# Shaping a minibinder for a DUF6894 domain-containing protein

Our target was a DUF6894 domain-containing protein from an unclassified Sphingopyxis.

Target sequence: MGRYFFHTRDGHHEIDEVGVDLPDDAAAGLEAVRYGGSLLADDPHILRHDQLLRVECVDDTGRLLCTLLVTSVDANGNLATLAPGSE

Starting binder sequence: SEKDILKAMFEVIKLFRSIQIQLIPNDGGPTLTISLEEIGETKKTVTVKGYFEYDGKEKTLEKELEKLEDPNDFDVDYDLFADAFNEVLN

The predicted pose of the binder on its target:
């Protein structure tokens, strides 16, 4: 059981000051995915500018556990330009 | 849960034709990749391709879904997609 924080990096830089209590690091990873998806469902236009949303999952000691990257493709099929190694 | 994740992703593809989520562990562990893509459409249906990959395991699923009263909304069998998702997690 630990407390985890989910910081959003694109669209608008937002620091999570509240956190969520979760059973373990694996649960925190899945919550990052769910959290990123919920942000997009609430406001899909987050992706409009860079076609990328980044969420960083950090534990209560400040350790970065994982990074969530969310990309989307409009009707033109431009998804591949956001591969992690291509920046 | 896996279903909650899929529900959020299906909300996104109502507005975009595809979504890909990658969860990248900071310690160099395996990346989890989840993608949904609209690959076909008729008057009454949308065909969605799901792709799930984790730790060398992958699963692809294509399903024709019925459109609901809102033409941008469709009837999703979340158990089916969640089973595919869980196959790569285990």
């Amino acid at each position: 059981m630990g407390r985890y924080f989910f910081h959003t990096r694109d669209g608008h830089h937002e620091i999570d000051e509240v956190g969520v209590d979760l059973p373990d690091d694996a649960a925190a990873g899945l919550e990052a995915v769910r959290y990123g998806g919920s942000l997009l469902a609430d406001d899909p236009h987050i992706l409009r500018h860079d076609q990328l949303l980044r969420v960083e999952c950090v534990d209560d000691t400040g350790r970065l556990l994982c990074t969530l990257l969310v990309t989307s493709v409009d009707a033109n099929g431009n998804l591949a330009t956001l591969a992690p190694g291509s920046e | 849960s896996e279903k909650d994740i899929l529900k959020a992703m299906f909300e996104v593809i109502k507005l975009f034709r595809s979504i890909q989520i990658q969860l990248i562990p900071n310690d160099g562990g395996p990346t989890l990749t989840i993608s949904l893509e609209e690959i076909g459409e008729t008057k009454k249906t949308v065909t969605v391709k799901g792709y799930f990959e984790y730790d060398g395991k992958e699963k692809t699923l294509e399903k024709e879904l019925e459109k609901l009263e809102d033409p941008n909304d469709f009837d999703v069998d979340y158990d089916l997609f969640a089973d595919a998702f869980n196959e790569v997690l285990n």

Every structure and outcome here was computed, and nothing rests on a binding measurement.

## F16Y

Let's begin with F16Y, in the binder's first helix, which was predicted to bind better. The phenylalanine had rested against target P44, L47 and S72. Tyrosine let go of P44, kept the other two and added a hydrogen bond to the backbone of target R48. Along the helix, binder A8, V12 and L15 found new partners, while I5 and I21 lost some packing. A ring with a polar tip plausibly suited this mix of nonpolar side chains and accessible backbone. The mutant became the baseline, our running best.

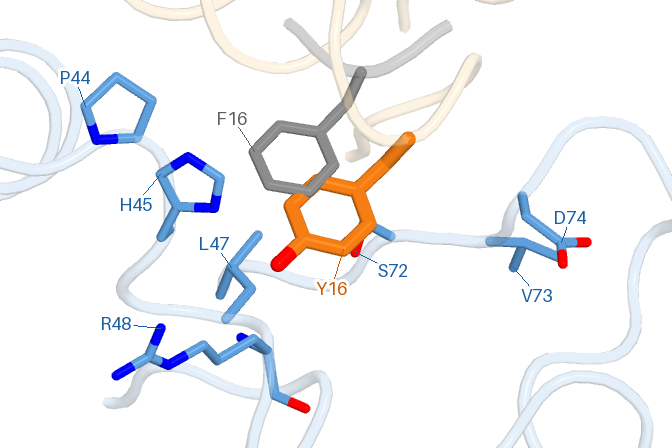
F16Y near target P44, L47, R48 and S72, with the old side chain gray, the new one orange and target residues blue. These views use one predicted model apiece and draw its polar contacts as dashes; only those that persist from model to model count as bonds in the text.

## Q20E

Moving to the binder's first strand, Q20E was predicted to be neutral. Glutamine had formed a backbone-to-backbone hydrogen bond with target T71, and glutamate did likewise. This is how neighboring strands pair, and since the bond needs no side chain, the new charge probably had little to disturb. The baseline stayed.

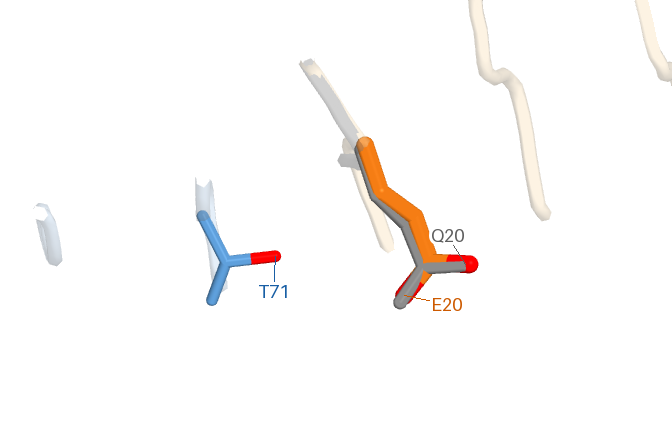
Binder mutation Q20E beside target T71.

## Q22E

With Q22E, predicted binding was essentially unchanged. Two residues farther along the strand, this position paired with the backbone of target L69 both before and after the mutation. The main chain again seemed to do the work, and the glutamate was not kept.

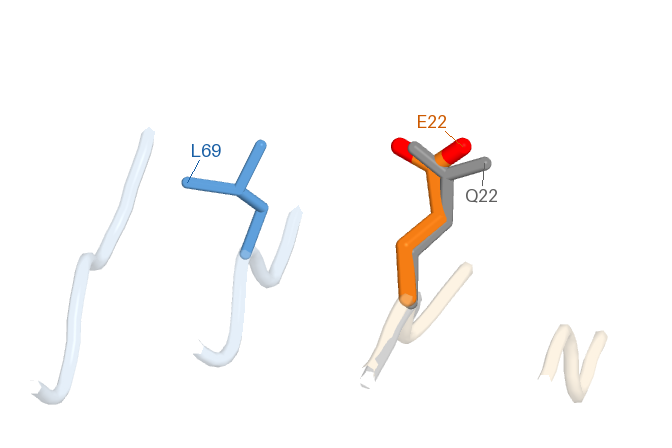
Binder mutation Q22E beside target L69.

## I19S

The I19S mutant was predicted to bind worse. Isoleucine, on the same binder strand, had nestled against target V70, whereas serine only grazed T71 and S72. Binder V12 also lost touch with target P44. A small polar side chain is a poor partner for valine, so the likely cost was the loss of hydrophobic cover. We kept isoleucine.

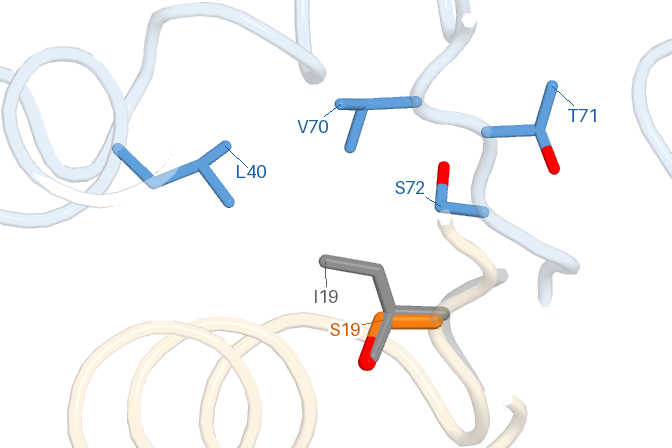
Binder mutation I19S among target L40, V70, T71 and S72.

## I5V

Back in the first helix, I5V was predicted to be beneficial. Valine, one carbon smaller, met the same target residues as isoleucine, V33 and R34, so the contacts offered no clear reason for the gain. Notice that binder Y16 lost its hydrogen bond to target R48 here, which suggests that bond was not essential. V5 joined Y16 in the baseline.

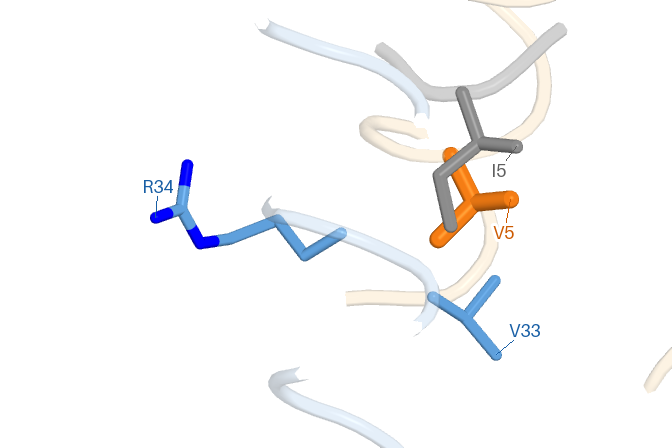
Binder mutation I5V against target V33 and R34.

## Y16F, Q20E and Q22E

For the combination of Y16F, Q20E and Q22E, predicted binding was far weaker. In this baseline, tyrosine leaned only on target S72, and phenylalanine reached P44 and L47 as well. Both glutamates preserved the strand pairing, and binder D4 and I21 gained contacts with target R34 and V33, respectively.

So added contacts did not mean a better design. Losing tyrosine was a reasonable suspect, given the earlier single mutants, but the two extra negative charges might also have mattered together. None of these mutations was carried forward.

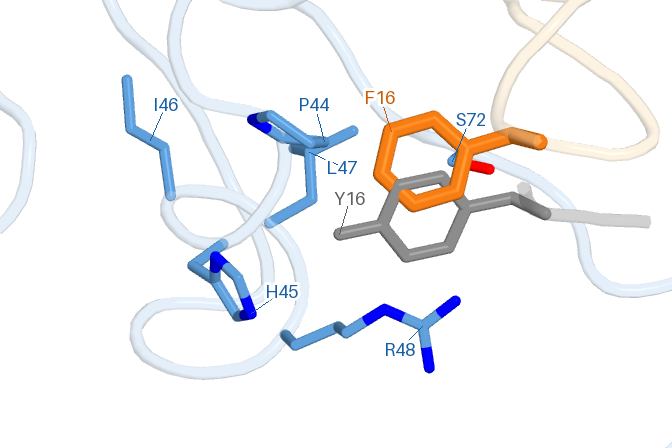
Binder mutation Y16F with target P44, L47, R48 and S72.

## I19V

I19V was predicted to be tolerated, with no real gain or loss. Where isoleucine had sat firmly against target V70, valine only brushed V70, T71 and S72. Compare that with serine, which also loosened this contact but was predicted to be damaging. The inference is that a branched, nonpolar side chain mattered more here than its exact reach. The baseline retained I19.

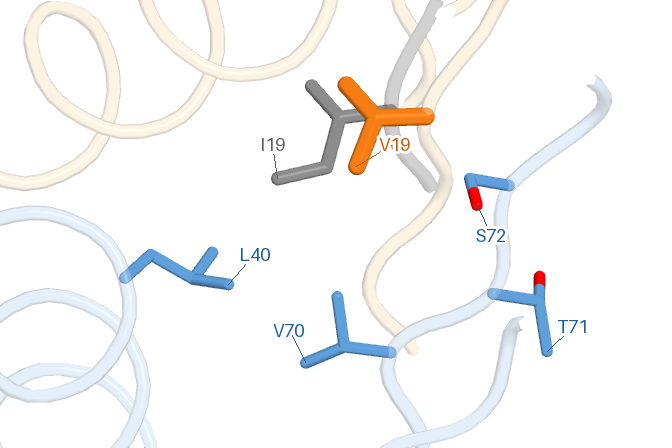
Binder mutation I19V among target L40, V70, T71 and S72.

## Y16T

Predicted binding was weaker with Y16T. Both side chains touched target S72, so the contacts did not explain the drop. Threonine offers a hydroxyl without a ring, and phenylalanine a ring without a hydroxyl. Since tyrosine fared better than either, the site may have favored the two features together. Y16 stayed.

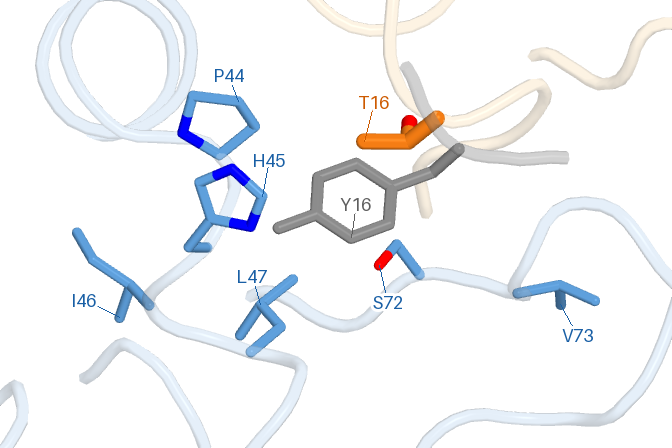
Binder mutation Y16T near target P44, L47, S72 and V73.

## L23I

L23I, in the binder's first strand, was predicted to be deleterious. Leucine had fitted between a target helix, at G29 and V33, and a target strand, at C66 and L68. Isoleucine traded G29 for A32 and kept the rest. Farther away, binder S18 lost its hydrogen bond to target V73, while Y16 and R17 picked up contacts with that residue. These side chains are equally large and similarly hydrophobic, so isoleucine's earlier branch point probably fitted less comfortably. We kept leucine.

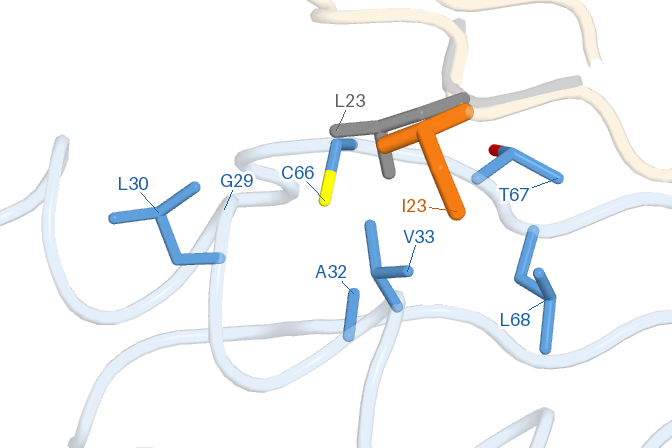
Binder mutation L23I among target G29, A32, V33, C66 and L68.

## Y16F, Q22M and L23I

The mutant carrying Y16F, Q22M and L23I was predicted to bind much worse. Phenylalanine again added target P44 and L47 to the S72 contact, methionine maintained the backbone bond to L69, and binder I21 gained target V33. Isoleucine 23 held V33 and C66 but lost G29 and L68. F16 and I23 had each been the poorer choice in single comparisons, so their costs may have accumulated, though we could not apportion the drop. The baseline stood.

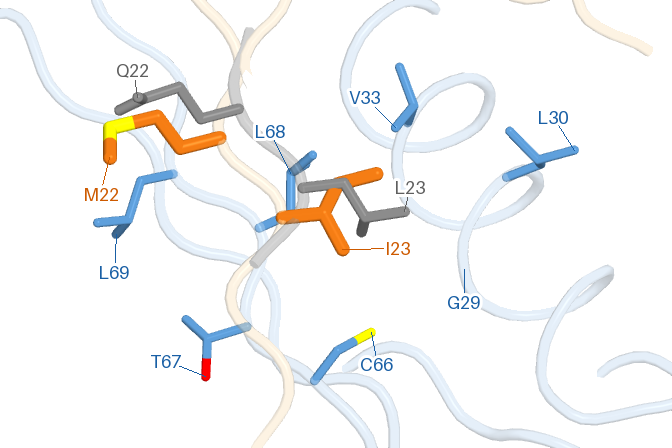
Binder mutations L23I and Q22M with target G29, V33, C66, L68 and L69.

## S18P, Q20E and E37F

Together, S18P, Q20E and E37F were predicted to be damaging. In the binder's first strand, S18 had hydrogen-bonded to target S72 and to the backbone of V73. Proline kept the S72 bond and lay against V73 and D74, but lost the bond to V73. E20 still paired with target T71, and binder position 37, in the second strand, had no lasting target contact either way.

Proline lacks both a hydroxyl and a backbone NH, and it often strains a strand. That made it a plausible cause, though it was never tried alone. All three mutations were dropped.

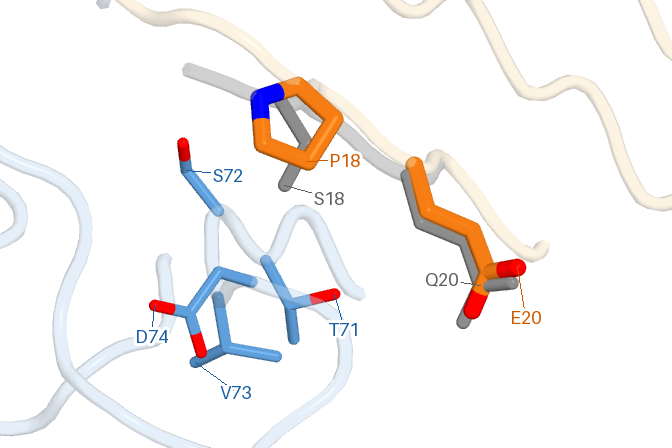
Binder mutations S18P and Q20E beside target T71, S72, V73 and D74.

## S18E, Q22R and N26L

Combining S18E, Q22R and N26L left predicted binding about where it was. E18 gave up the bond to target S72 but paired with the backbone of V73, as did binder R17. R22 still paired with target L69. In the loop after the strand, L26 lost asparagine's hydrogen bond to target L64 and shifted its packing from L64 and L65 to L64 and C66, while keeping the backbone bond to L65. The surviving main-chain pairing may explain the tolerance, although opposing effects could have canceled. Nothing was carried forward.

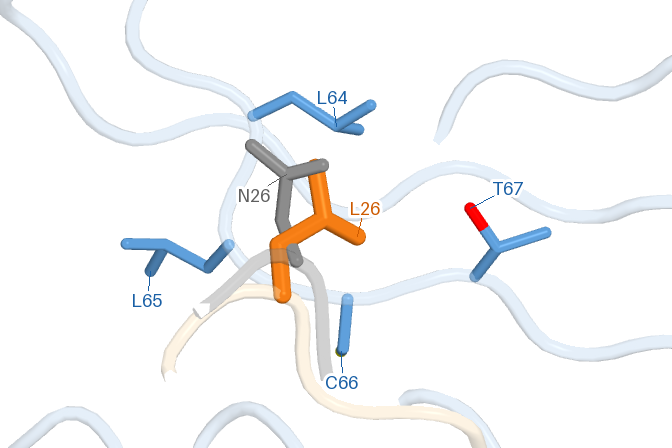
Binder mutation N26L beside target L64, L65 and C66.

## L6I, E11D and L15I

L6I, E11D and L15I, all in the binder's first helix, were jointly predicted to be advantageous. Position 6 made no sustained target contact before or after. Position 11 had made none as glutamate, but the shorter aspartate settled against target P44. Leucine 15 had touched P44, and isoleucine touched H45 too. Binder Y16 also recovered its hydrogen bond to the backbone of target R48.

The helix seemed to sit more snugly against this target loop, although no single mutation could be credited. All three entered the baseline.

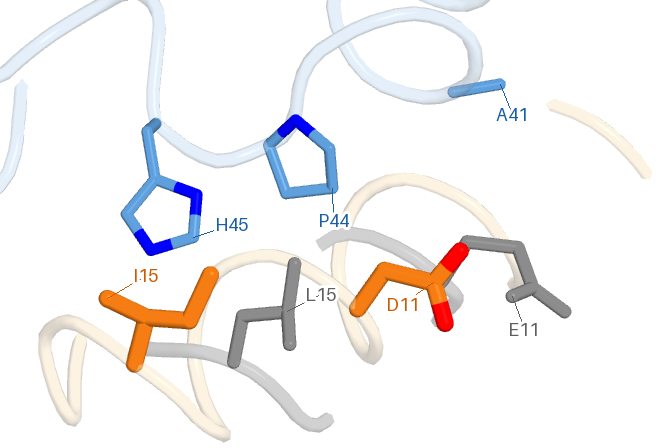
Binder mutations L15I and E11D near target A41, P44 and H45.

## I15M, P25M and E38Q

The set of I15M, P25M and E38Q was predicted to be neutral. M15 kept isoleucine's contacts with target P44 and H45. At the end of the first strand, P25 had only skimmed target L65 and C66, whereas methionine engaged both and reached G29. Position 38, in the second strand, formed no stable target contact.

Elsewhere, binder Y16 and R17 gained contacts with target V73, but Y16 lost L47 and R48, and binder A8 lost target G37. Binder D27 also came close to the like-charged target D25. Gains and losses may have balanced, and the baseline was unchanged.

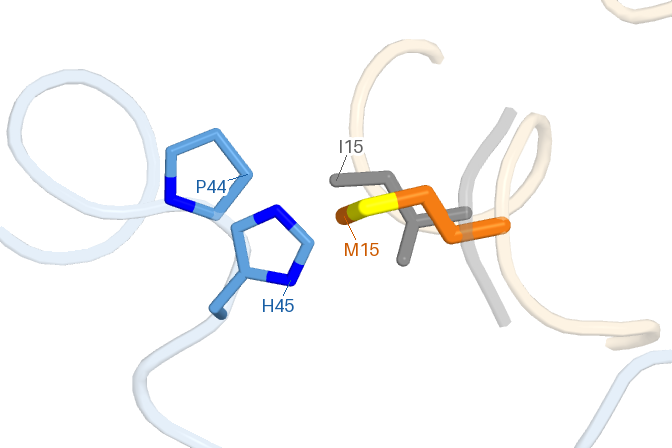
Binder mutation I15M against target P44 and H45.

## E38I

On its own, E38I was predicted to bind about as well as the baseline. Neither glutamate nor isoleucine engaged the target from this spot in the binder's second strand, which presumably explained why exchanging a charge for a hydrophobic group mattered so little. We kept E38.

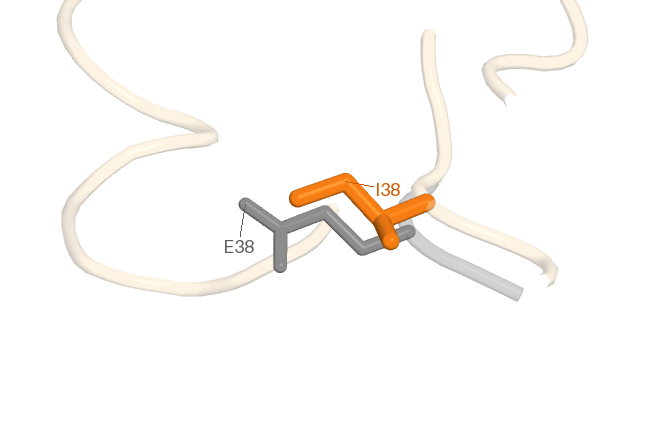
Binder mutation E38I, with no target residue near enough to be drawn.

## D27L

D27L was predicted to be strongly deleterious. The aspartate, in the loop after the binder's first strand, had hardly reached target L65. Leucine lay against target R63 instead, and the binder shifted on the target. Its helix lost the contacts of A8 with target L40 and A41, and of D11 with target P44. Aspartate often stabilizes turns, so it may have held this loop in shape, or leucine may have drawn the binder into a poorer position. D27 remained.

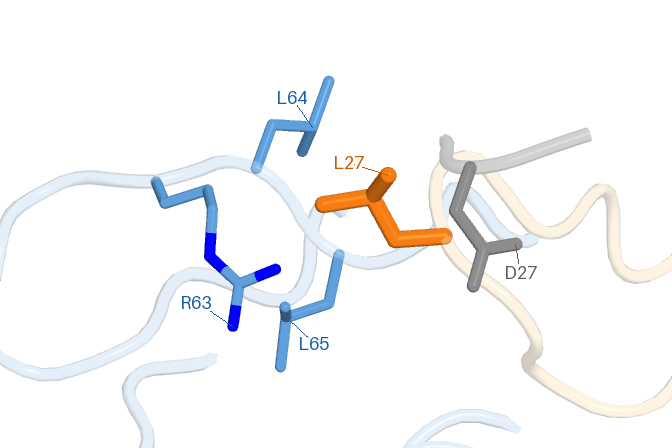
Binder mutation D27L near target R63, L64 and L65.

## S18M

For S18M, predicted binding was neither stronger nor weaker. Methionine lost serine's hydrogen bond to target S72, but still rested on V73 and paired with its backbone. As with glutamate here, the serine hydroxyl appeared dispensable when a bond to V73 survived. The mutation was not adopted.

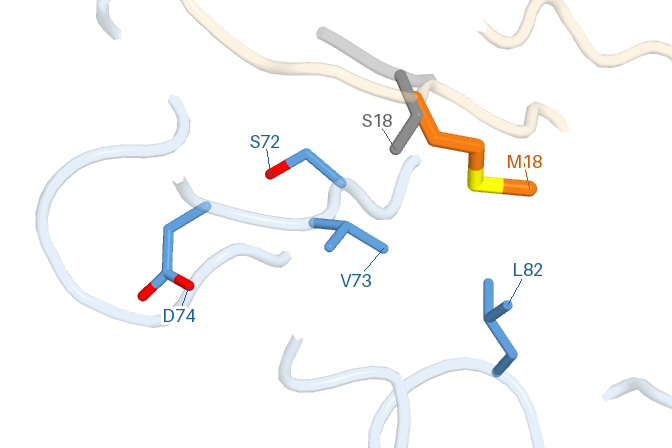
Binder mutation S18M near target S72, V73, D74 and L82.

## What this target wants from a binder

The best design overall carried I5V, L6I, E11D, L15I and F16Y. It was predicted to bind far better than the starting design, with a confidently modelled interface.

Final binder sequence: SEKDVIKAMFDVIKIYRSIQIQLIPNDGGPTLTISLEEIGETKKTVTVKGYFEYDGKEKTLEKELEKLEDPNDFDVDYDLFADAFNEVLN

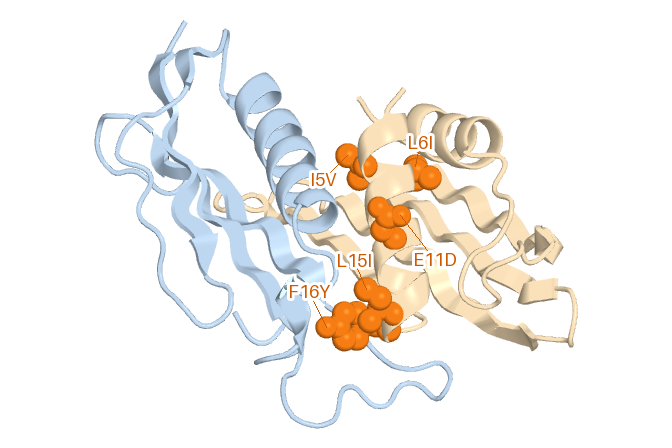
The final complex, with the target pale blue, the binder pale orange and side chains that differ from the start as orange spheres.

So what should you take away? The predictions favored a binder that laid a strand along the target's strand and a helix alongside it. Binder positions 20, 22, 24 and 26 paired through their backbones with target T71, L69, T67 and L65, and position 18 bonded to V73. Side chains at 18, 20 and 22 had some latitude. The hydrophobic residues between them supplied the packing: isoleucine or valine at 19 near target V70, I21 against L68 and V70, and leucine at 23 between the target's helix and strand.

In the helix, the predictions favored valine at 5 against target V33, and tyrosine at 16 near H45, L47, R48 and S72. The small, nonpolar A8 and V12, never varied, covered target G37, L40, A41 and P44. D11 and I15 lay against the P44 and H45 loop, and were supported only as a group with I6.

Finally, the predictions argued against serine at 19, isoleucine at 23, phenylalanine or threonine at 16 and, most sharply among single mutations, leucine in place of D27. Proline at 18 was suspect, on less direct evidence.